# Mutations in a minibinder against a Neisseriaceae SMI1 / KNR4 family protein

The target was an SMI1 / KNR4 family protein from Neisseriaceae.

Target sequence: MDLIERIRRFFAENEIGETAGTPDTPQDVADIGQMLNLRPNPLYQKIISEFGPCYLGLELYARHRPDDGVIIQTQWFRQAAQDAGLSGYEHFLAIADNGSGDKILLGADSNELFLFAHDSGEILPLAQEYGCAGTLDGLIGEYLEEEENRNGKEDKDAQAV

Starting binder sequence: LIRRVIHEIKFFLKAKRTTYSEGINQLQYLIKILENSKKYRKQYNELKDYKEYIEANKILSDKEKVEEIKEFLRKFLEEAEKLA

Modelled complex:
Amino acid sequence: MDLIERIRRFFAENEIGETAGTPDTPQDVADIGQMLNLRPNPLYQKIISEFGPCYLGLELYARHRPDDGVIIQTQWFRQAAQDAGLSGYEHFLAIADNGSGDKILLGADSNELFLFAHDSGEILPLAQEYGCAGTLDGLIGEYLEEEENRNGKEDKDAQAV
Amino acid sequence: LIRRVIHEIKFFLKAKRTTYSEGINQLQYLIKILENSKKYRKQYNELKDYKEYIEANKILSDKEKVEEIKEFLRKFLEEAEKLA
């Protein structure tokens, strides 16, 4: 099943839990690349275009929400990376944070995720730091599988009674 | 909301390296997730009370506080899984 279709089905069926946000408009998506002078990752663009800000194992920034949106968060990241003396970071979007103050980064040419560890000033592969699927599609897939298993376990227990 | 909290705690505990400030930020993030929930008010209050306690503690070092936060979250996670 296509990942976007899987996400669409999940949000449609998950009435009590996580839901889609308001889709970003075509202009919202265009603003991201234009204002940041970069090419946004194609999968990320599809997700915010259809689902907007949403939770899929990470709380994704869209154009304006949460936390003032992906442009503001990426600008913060760029300032912090510059202050840490890094180079070669201008192609990354900061598409989420880890809940602990570090930014989750994504470039256009690969779905590989990176972490900006603000305490150390380093950019590191996400999989290296967390022992998880290290790609956007992999991380979302793991989250969806876990949630679907919880939902399926509930259905199975009800039928057994 | 509790399933988001569970997922975030599990992810946090997988980190190979964690600082005290990251631990405090995580507690604040979990509090934010639950702050408007009537169903999970008990869990919200437990997180809030623990954050206040650990921030006010003047005996433990930052390294010791990180380990206390992780242990608190492991126990919190165990109870949260029962609610999911």

All structures and outcomes here were predicted by computation, not measured in an assay.

## Design 1: K14R and E81D

In the starting binder, the first baseline, Lys14 of helix 1 rested against the target's Tyr130, and Glu81 of helix 4 formed a salt bridge with target Arg150. With K14R and E81D in place, predicted binding was about the same as for the baseline.

Arg14 kept the Tyr130 contact and reached target Cys132 and Glu142, while Asp81 preserved its bridge. The added contacts brought no evident benefit, and neither mutation was kept.

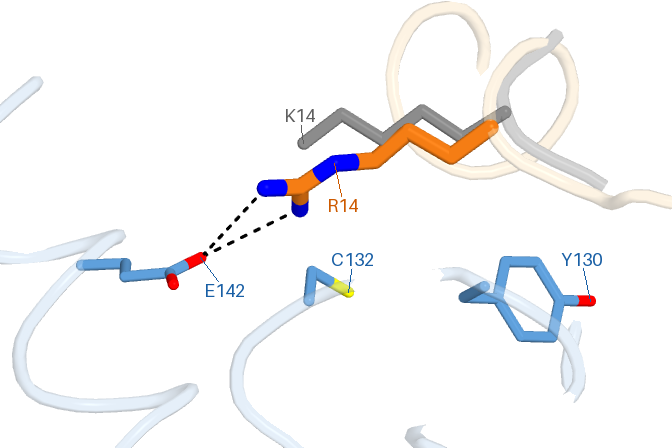
K14R beside target Tyr130, Cys132 and Glu142, with the old side chain gray, the new one orange and target residues blue. Each close-up shows one of several predicted models, with close polar atoms joined by dashes; the text goes by what most predictions agree on, which may be fewer bonds.

## Design 2: R3P and R4Q

In helix 1, the binder's Arg3 paired with target Glu147, and its Arg4 with target Glu18 and Glu59. Predicted affinity after R3P and R4Q was greatly reduced.

The variant could not be placed reliably on the target and was discarded. Losing two positive charges that faced acidic residues was a likely cause, and proline may also have disturbed the helix.

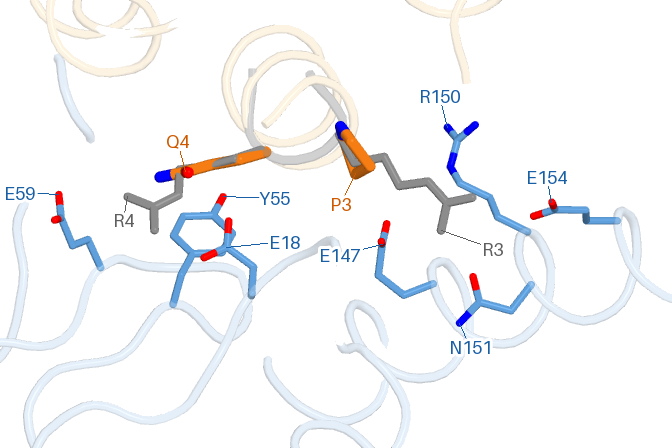
R3P and R4Q laid onto the baseline's pose, near target Glu18, Tyr55, Glu59, Glu147 and Arg150.

## Design 3: E8Y, A15M and E22Y

The binder's Glu8 (helix 1) hydrogen-bonded to target Tyr55, its loop residue Ala15 touched target Tyr130, and its Glu22 (helix 2) lay against target Ser100, near Asp102 and Asp119. Together, E8Y, A15M and E22Y were predicted to leave the interaction essentially alone.

Tyr8 lay against target Tyr55 and Asn98, Met15 stayed on Tyr130, and Tyr22 hydrogen-bonded to both aspartates. The binder's His7 lost its hold on target Gly57, so gains and losses may have cancelled. The baseline stood.

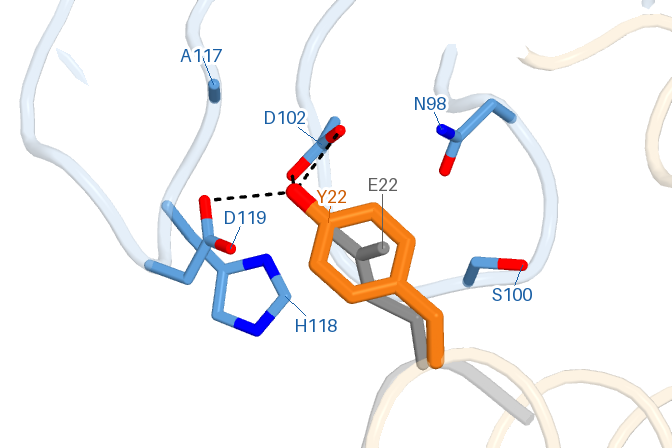
E22Y with target Ser100, Asp102, His118 and Asp119.

## Design 4: R4E, H7M and F11M

Along binder helix 1, Arg4 bridged to target Glu18 and Glu59, His7 nestled among target Tyr55, Gly57 and Tyr143, and Phe11 met target Leu126 and Tyr130. With R4E, H7M and F11M in place, modelled binding was far weaker than for the baseline.

No dependable bound arrangement emerged, and the mutations were dropped. Glu4 was plausibly repelled by the target's glutamates, but the loss of either ring could also have mattered.

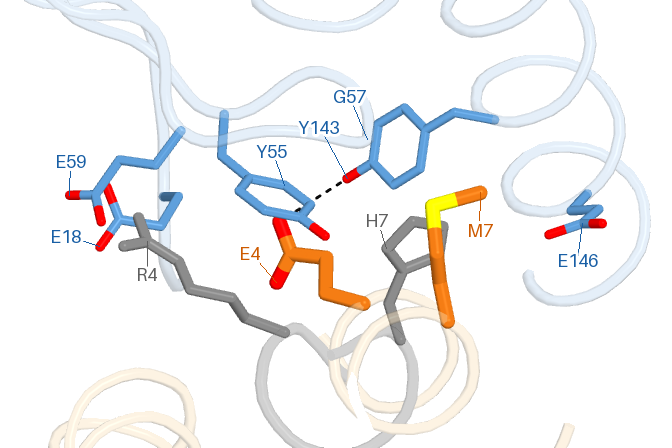
H7M and R4E with target Glu18, Tyr55, Gly57, Glu59 and Tyr143.

## Design 5: K10S and K14R

The binder's Lys10, in helix 1, formed a salt bridge with target Glu146 close to target Arg150, while Lys14 touched target Tyr130. Computed affinity after K10S and K14R was essentially unchanged.

Ser10 made no lasting contact, and Arg14 hydrogen-bonded to the backbone of target Gly131. Relief from repulsion by Arg150 may have offset the lost bridge. Neither mutation was retained.

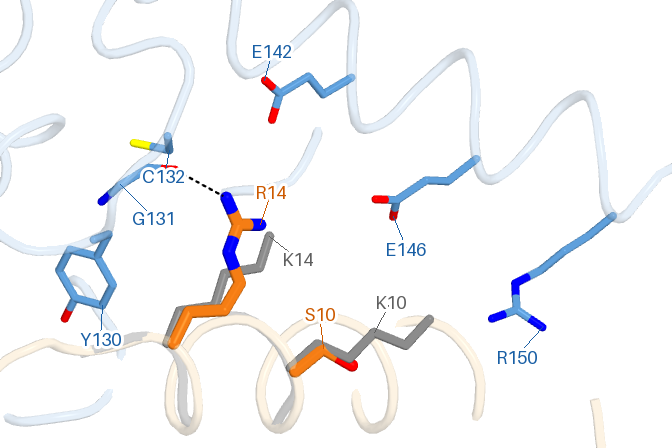
K14R and K10S with target Tyr130, Gly131, Glu146 and Arg150.

## Design 6: Y29K

Tyr29, in binder helix 2, hydrogen-bonded to the target's Glu59 and covered its Gly99. Y29K was predicted to weaken the interaction.

Lys29 still touched Gly99 but did not pair with Glu59, and contacts with target Leu126, Glu122 and Asp119 were lost elsewhere. In this setting lysine apparently failed to replace the tyrosine's hydrogen bond, and the baseline stood.

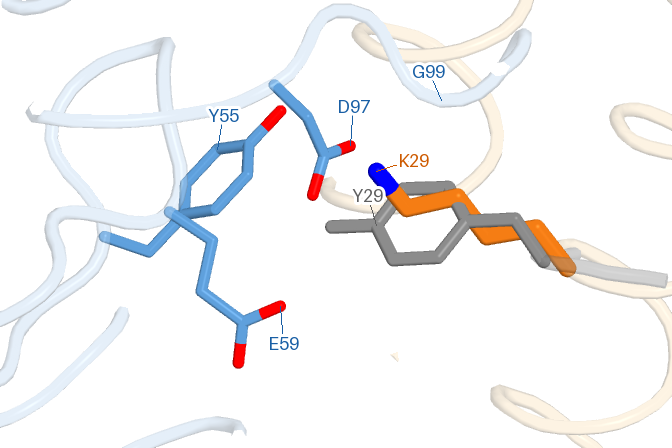
Y29K with target Tyr55, Glu59, Asp97 and Gly99.

## Design 7: E8Q

Glu8 of binder helix 1 leaned on target Tyr55 and hydrogen-bonded to it. With E8Q in place, predicted binding was stronger than for the baseline.

Gln8 kept both interactions, and the binder's His7 switched its hydrogen bond from target Gly57 to Tyr55. Shedding a negative charge near an acidic surface while keeping the side chain's shape probably helped; the bulkier tyrosine had brought no gain in design 3, alongside other mutations. E8Q entered the baseline.

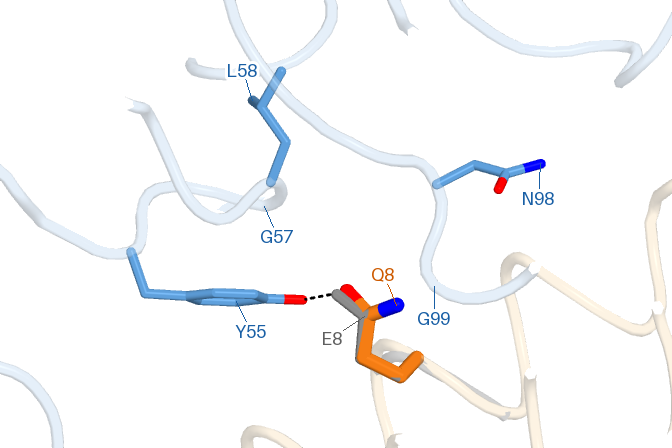
E8Q with target Tyr55, Gly57 and Asn98.

## Design 8: K10F and A15I

The binder's Lys10 paired with target Glu146, and Ala15, in the loop after helix 1, touched target Tyr130. Predicted affinity after K10F and A15I was sharply reduced.

Phe10 found no stable partner. Ile15 still met Tyr130, but binder Lys14 lost its packing there and Phe11 exchanged target Leu126 for Leu58. Since Ser10 and Met15 had been tolerated, a branched side chain at 15 or an unpartnered ring at 10 may have unsettled the fit. Both were dropped.

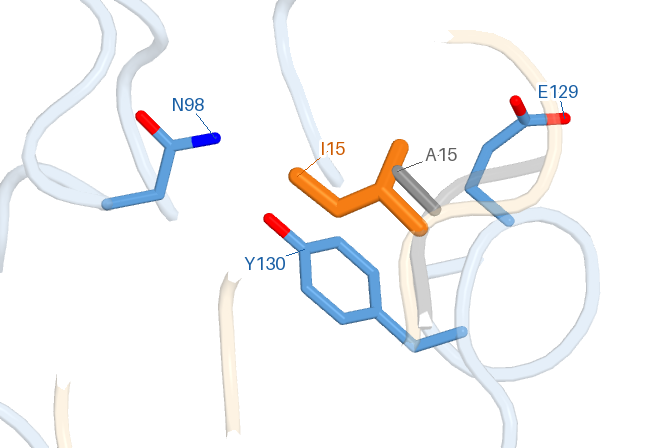
A15I with target Asn98, Glu129 and Tyr130.

## Design 9: E22N, Q26A and Y29K

On binder helix 2, Glu22 sat near target Asp102 and Asp119, Gln26 hydrogen-bonded to target Gly99 and Ser100, and Tyr29 bonded to target Glu59. The combination of E22N, Q26A and Y29K strengthened the modelled interaction.

Asn22 hydrogen-bonded to Asp102 and the Ser100 backbone, Ala26 only grazed the target, and Lys29 now formed a salt bridge with Glu59. Replacing repulsion with a compact hydrogen-bonding group at 22 was a plausible contributor, although no mutation could be credited separately. All three were carried forward, including Y29K, which had been unfavorable alone.

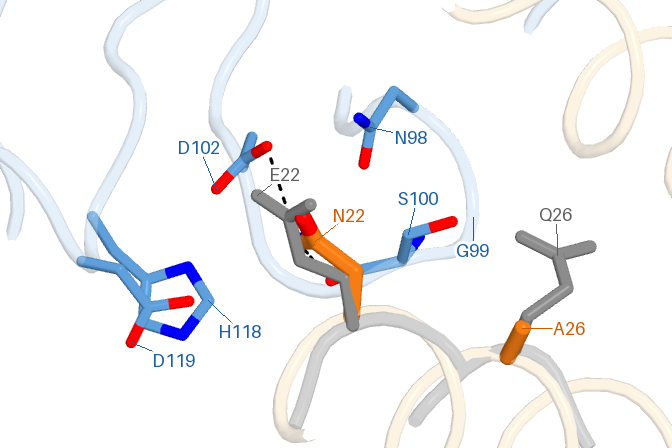
E22N and Q26A with target Gly99, Ser100, Asp102 and Asp119.

## Design 10: N57D

Asn57 lay in a binder loop with no persistent target contact. With N57D in place, predicted binding was about the same as for the baseline.

Asp57 likewise stayed clear of the target, which probably explained the indifference. The baseline was unchanged.

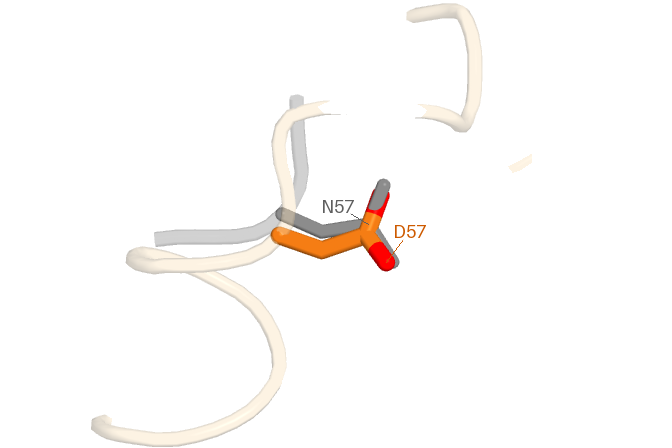
N57D, with no target residue near enough to be drawn.

## Design 11: R17K, K39E and K63E

The binder's loop residue Arg17 formed salt bridges with target Glu122 and Glu129, whereas Lys39 (loop) and Lys63 (helix 4) lay outside the interface. Computed affinity after R17K, K39E and K63E was effectively unchanged.

Lys17 lost both bridges but made a backbone hydrogen bond to Glu129, and the new glutamates did not engage the target. The bridges thus seemed to contribute little. None of the mutations was kept.

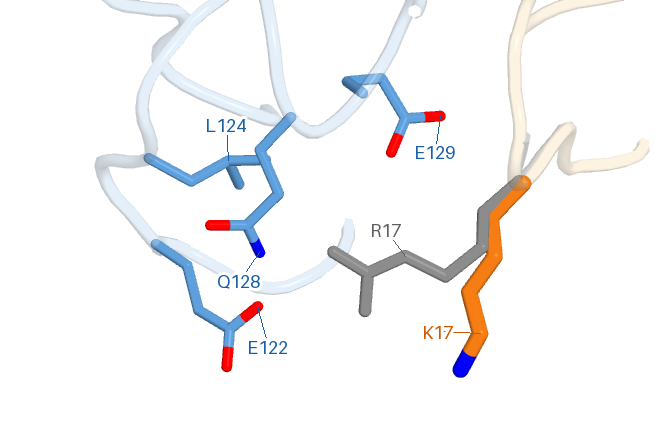
R17K with target Glu122, Leu124, Gln128 and Glu129.

## Design 12: L1M and N57D

Neither the binder's N-terminal Leu1 nor its loop residue Asn57 consistently touched the target. L1M with N57D was predicted to strengthen the interaction.

Met1 merely brushed target Glu18, and Asp57 remained out of contact. Because N57D alone had been neutral, L1M was the likelier source, but the contacts did not explain the gain. Both joined the baseline.

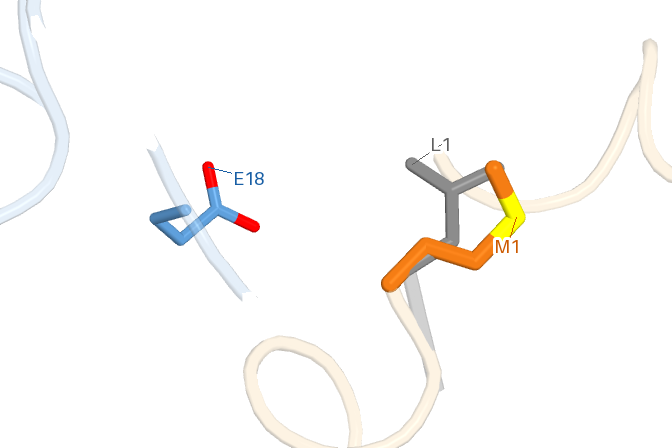
L1M with target Glu18.

## Design 13: Q8E and N22E

The binder's Gln8 rested on target Tyr55, and its Asn22 hydrogen-bonded to target Ser100 and Asp102. With Q8E and N22E restoring the starting residues, predicted binding was far weaker than for the baseline.

Glu8 hydrogen-bonded to Tyr55, but Glu22 lost the asparagine's bonds and again faced target Asp102 and Asp119. Renewed charge repulsion was the likely cause, consistent with designs 7 and 9, though each position's share was unresolved. The amides stayed.

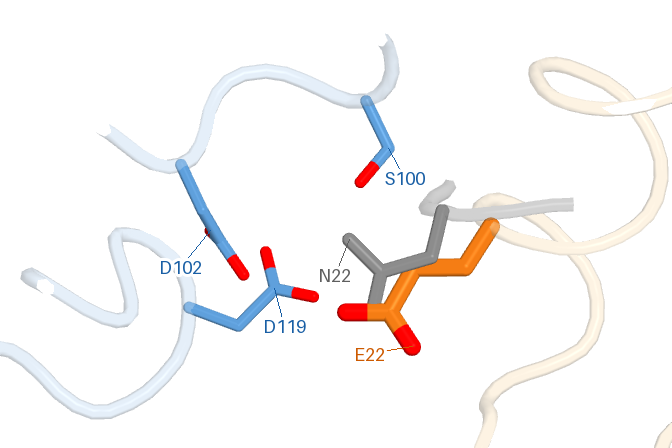
N22E with target Ser100, Asp102 and Asp119.

## Design 14: R17A

From its loop, the binder's Arg17 still paired with target Glu122 and Glu129. Predicted affinity after R17A was about the same.

Ala17 scarcely reached Glu129. As in design 11, the bridges appeared dispensable, perhaps because water competes well for exposed charges. The baseline kept Arg17.

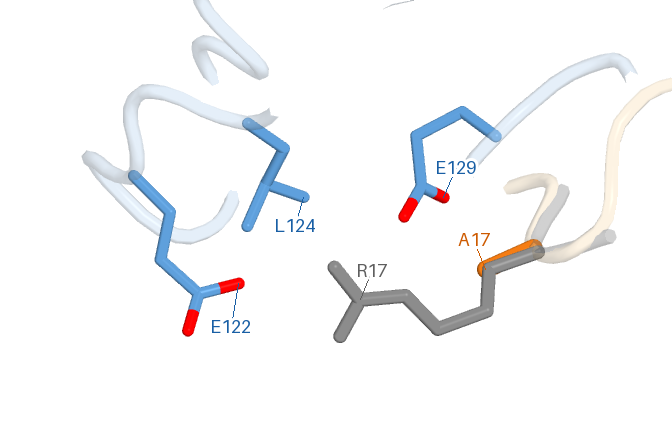
R17A with target Glu122, Leu124 and Glu129.

## Design 15: K14N

Lys14, at the end of binder helix 1, by now made only glancing contact with target Glu129 and Tyr130. K14N left the modelled interaction much as it was.

Asn14 skimmed the same residues and target Gly131, suggesting a peripheral position, and was not adopted.

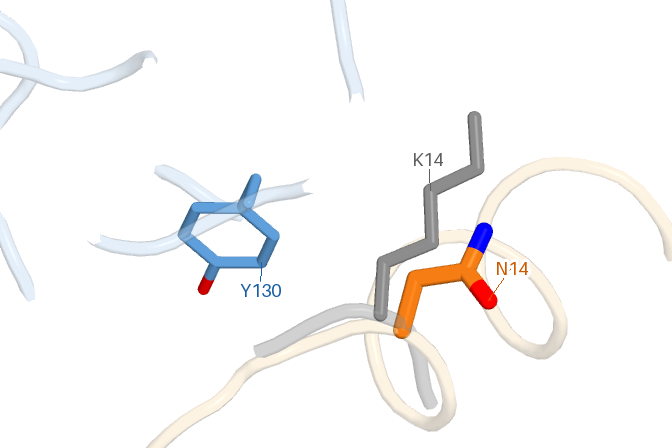
K14N with target Tyr130.

## The resulting binder

Design 12 was the best overall, with a confidently modelled interface and predicted binding far stronger than at the start. It carried L1M, E8Q, E22N, Q26A, Y29K and N57D.

Final binder sequence: MIRRVIHQIKFFLKAKRTTYSNGINALQKLIKILENSKKYRKQYNELKDYKEYIEADKILSDKEKVEEIKEFLRKFLEEAEKLA

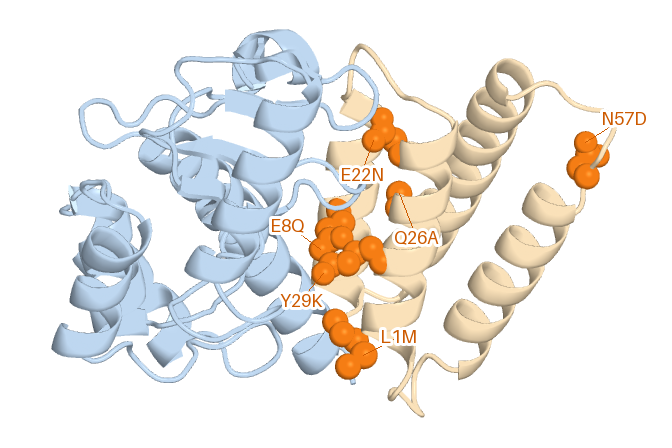
The whole final complex, with the target pale blue, the binder pale orange and side chains that differ from the start as orange spheres.

## What the predictions favored

The predictions favored a binder that met this acidic target with positive or neutral polar side chains. Helix 1 appeared to carry the interface, with Arg3 and Arg4 at target Glu147 and Glu59, His7 at target Tyr55 and Tyr143, and Phe11 on target Tyr130. These four binder residues were replaced only in groups, so their individual importance remained uncertain.

Neutral amides suited binder positions 8 and 22: glutamine beside target Tyr55, and asparagine beside target Ser100 and Asp102. Lys29 was favored only in company with Gln8, Asn22 and Ala26, where it reached target Glu59. Met1 seemed helpful for unclear reasons, while binder positions 14, 17 and 57 tolerated change.

The changes to avoid were glutamates at 8 and 22, Y29K on its own, K10F together with A15I, and combinations that stripped helix 1 of its arginines or rings.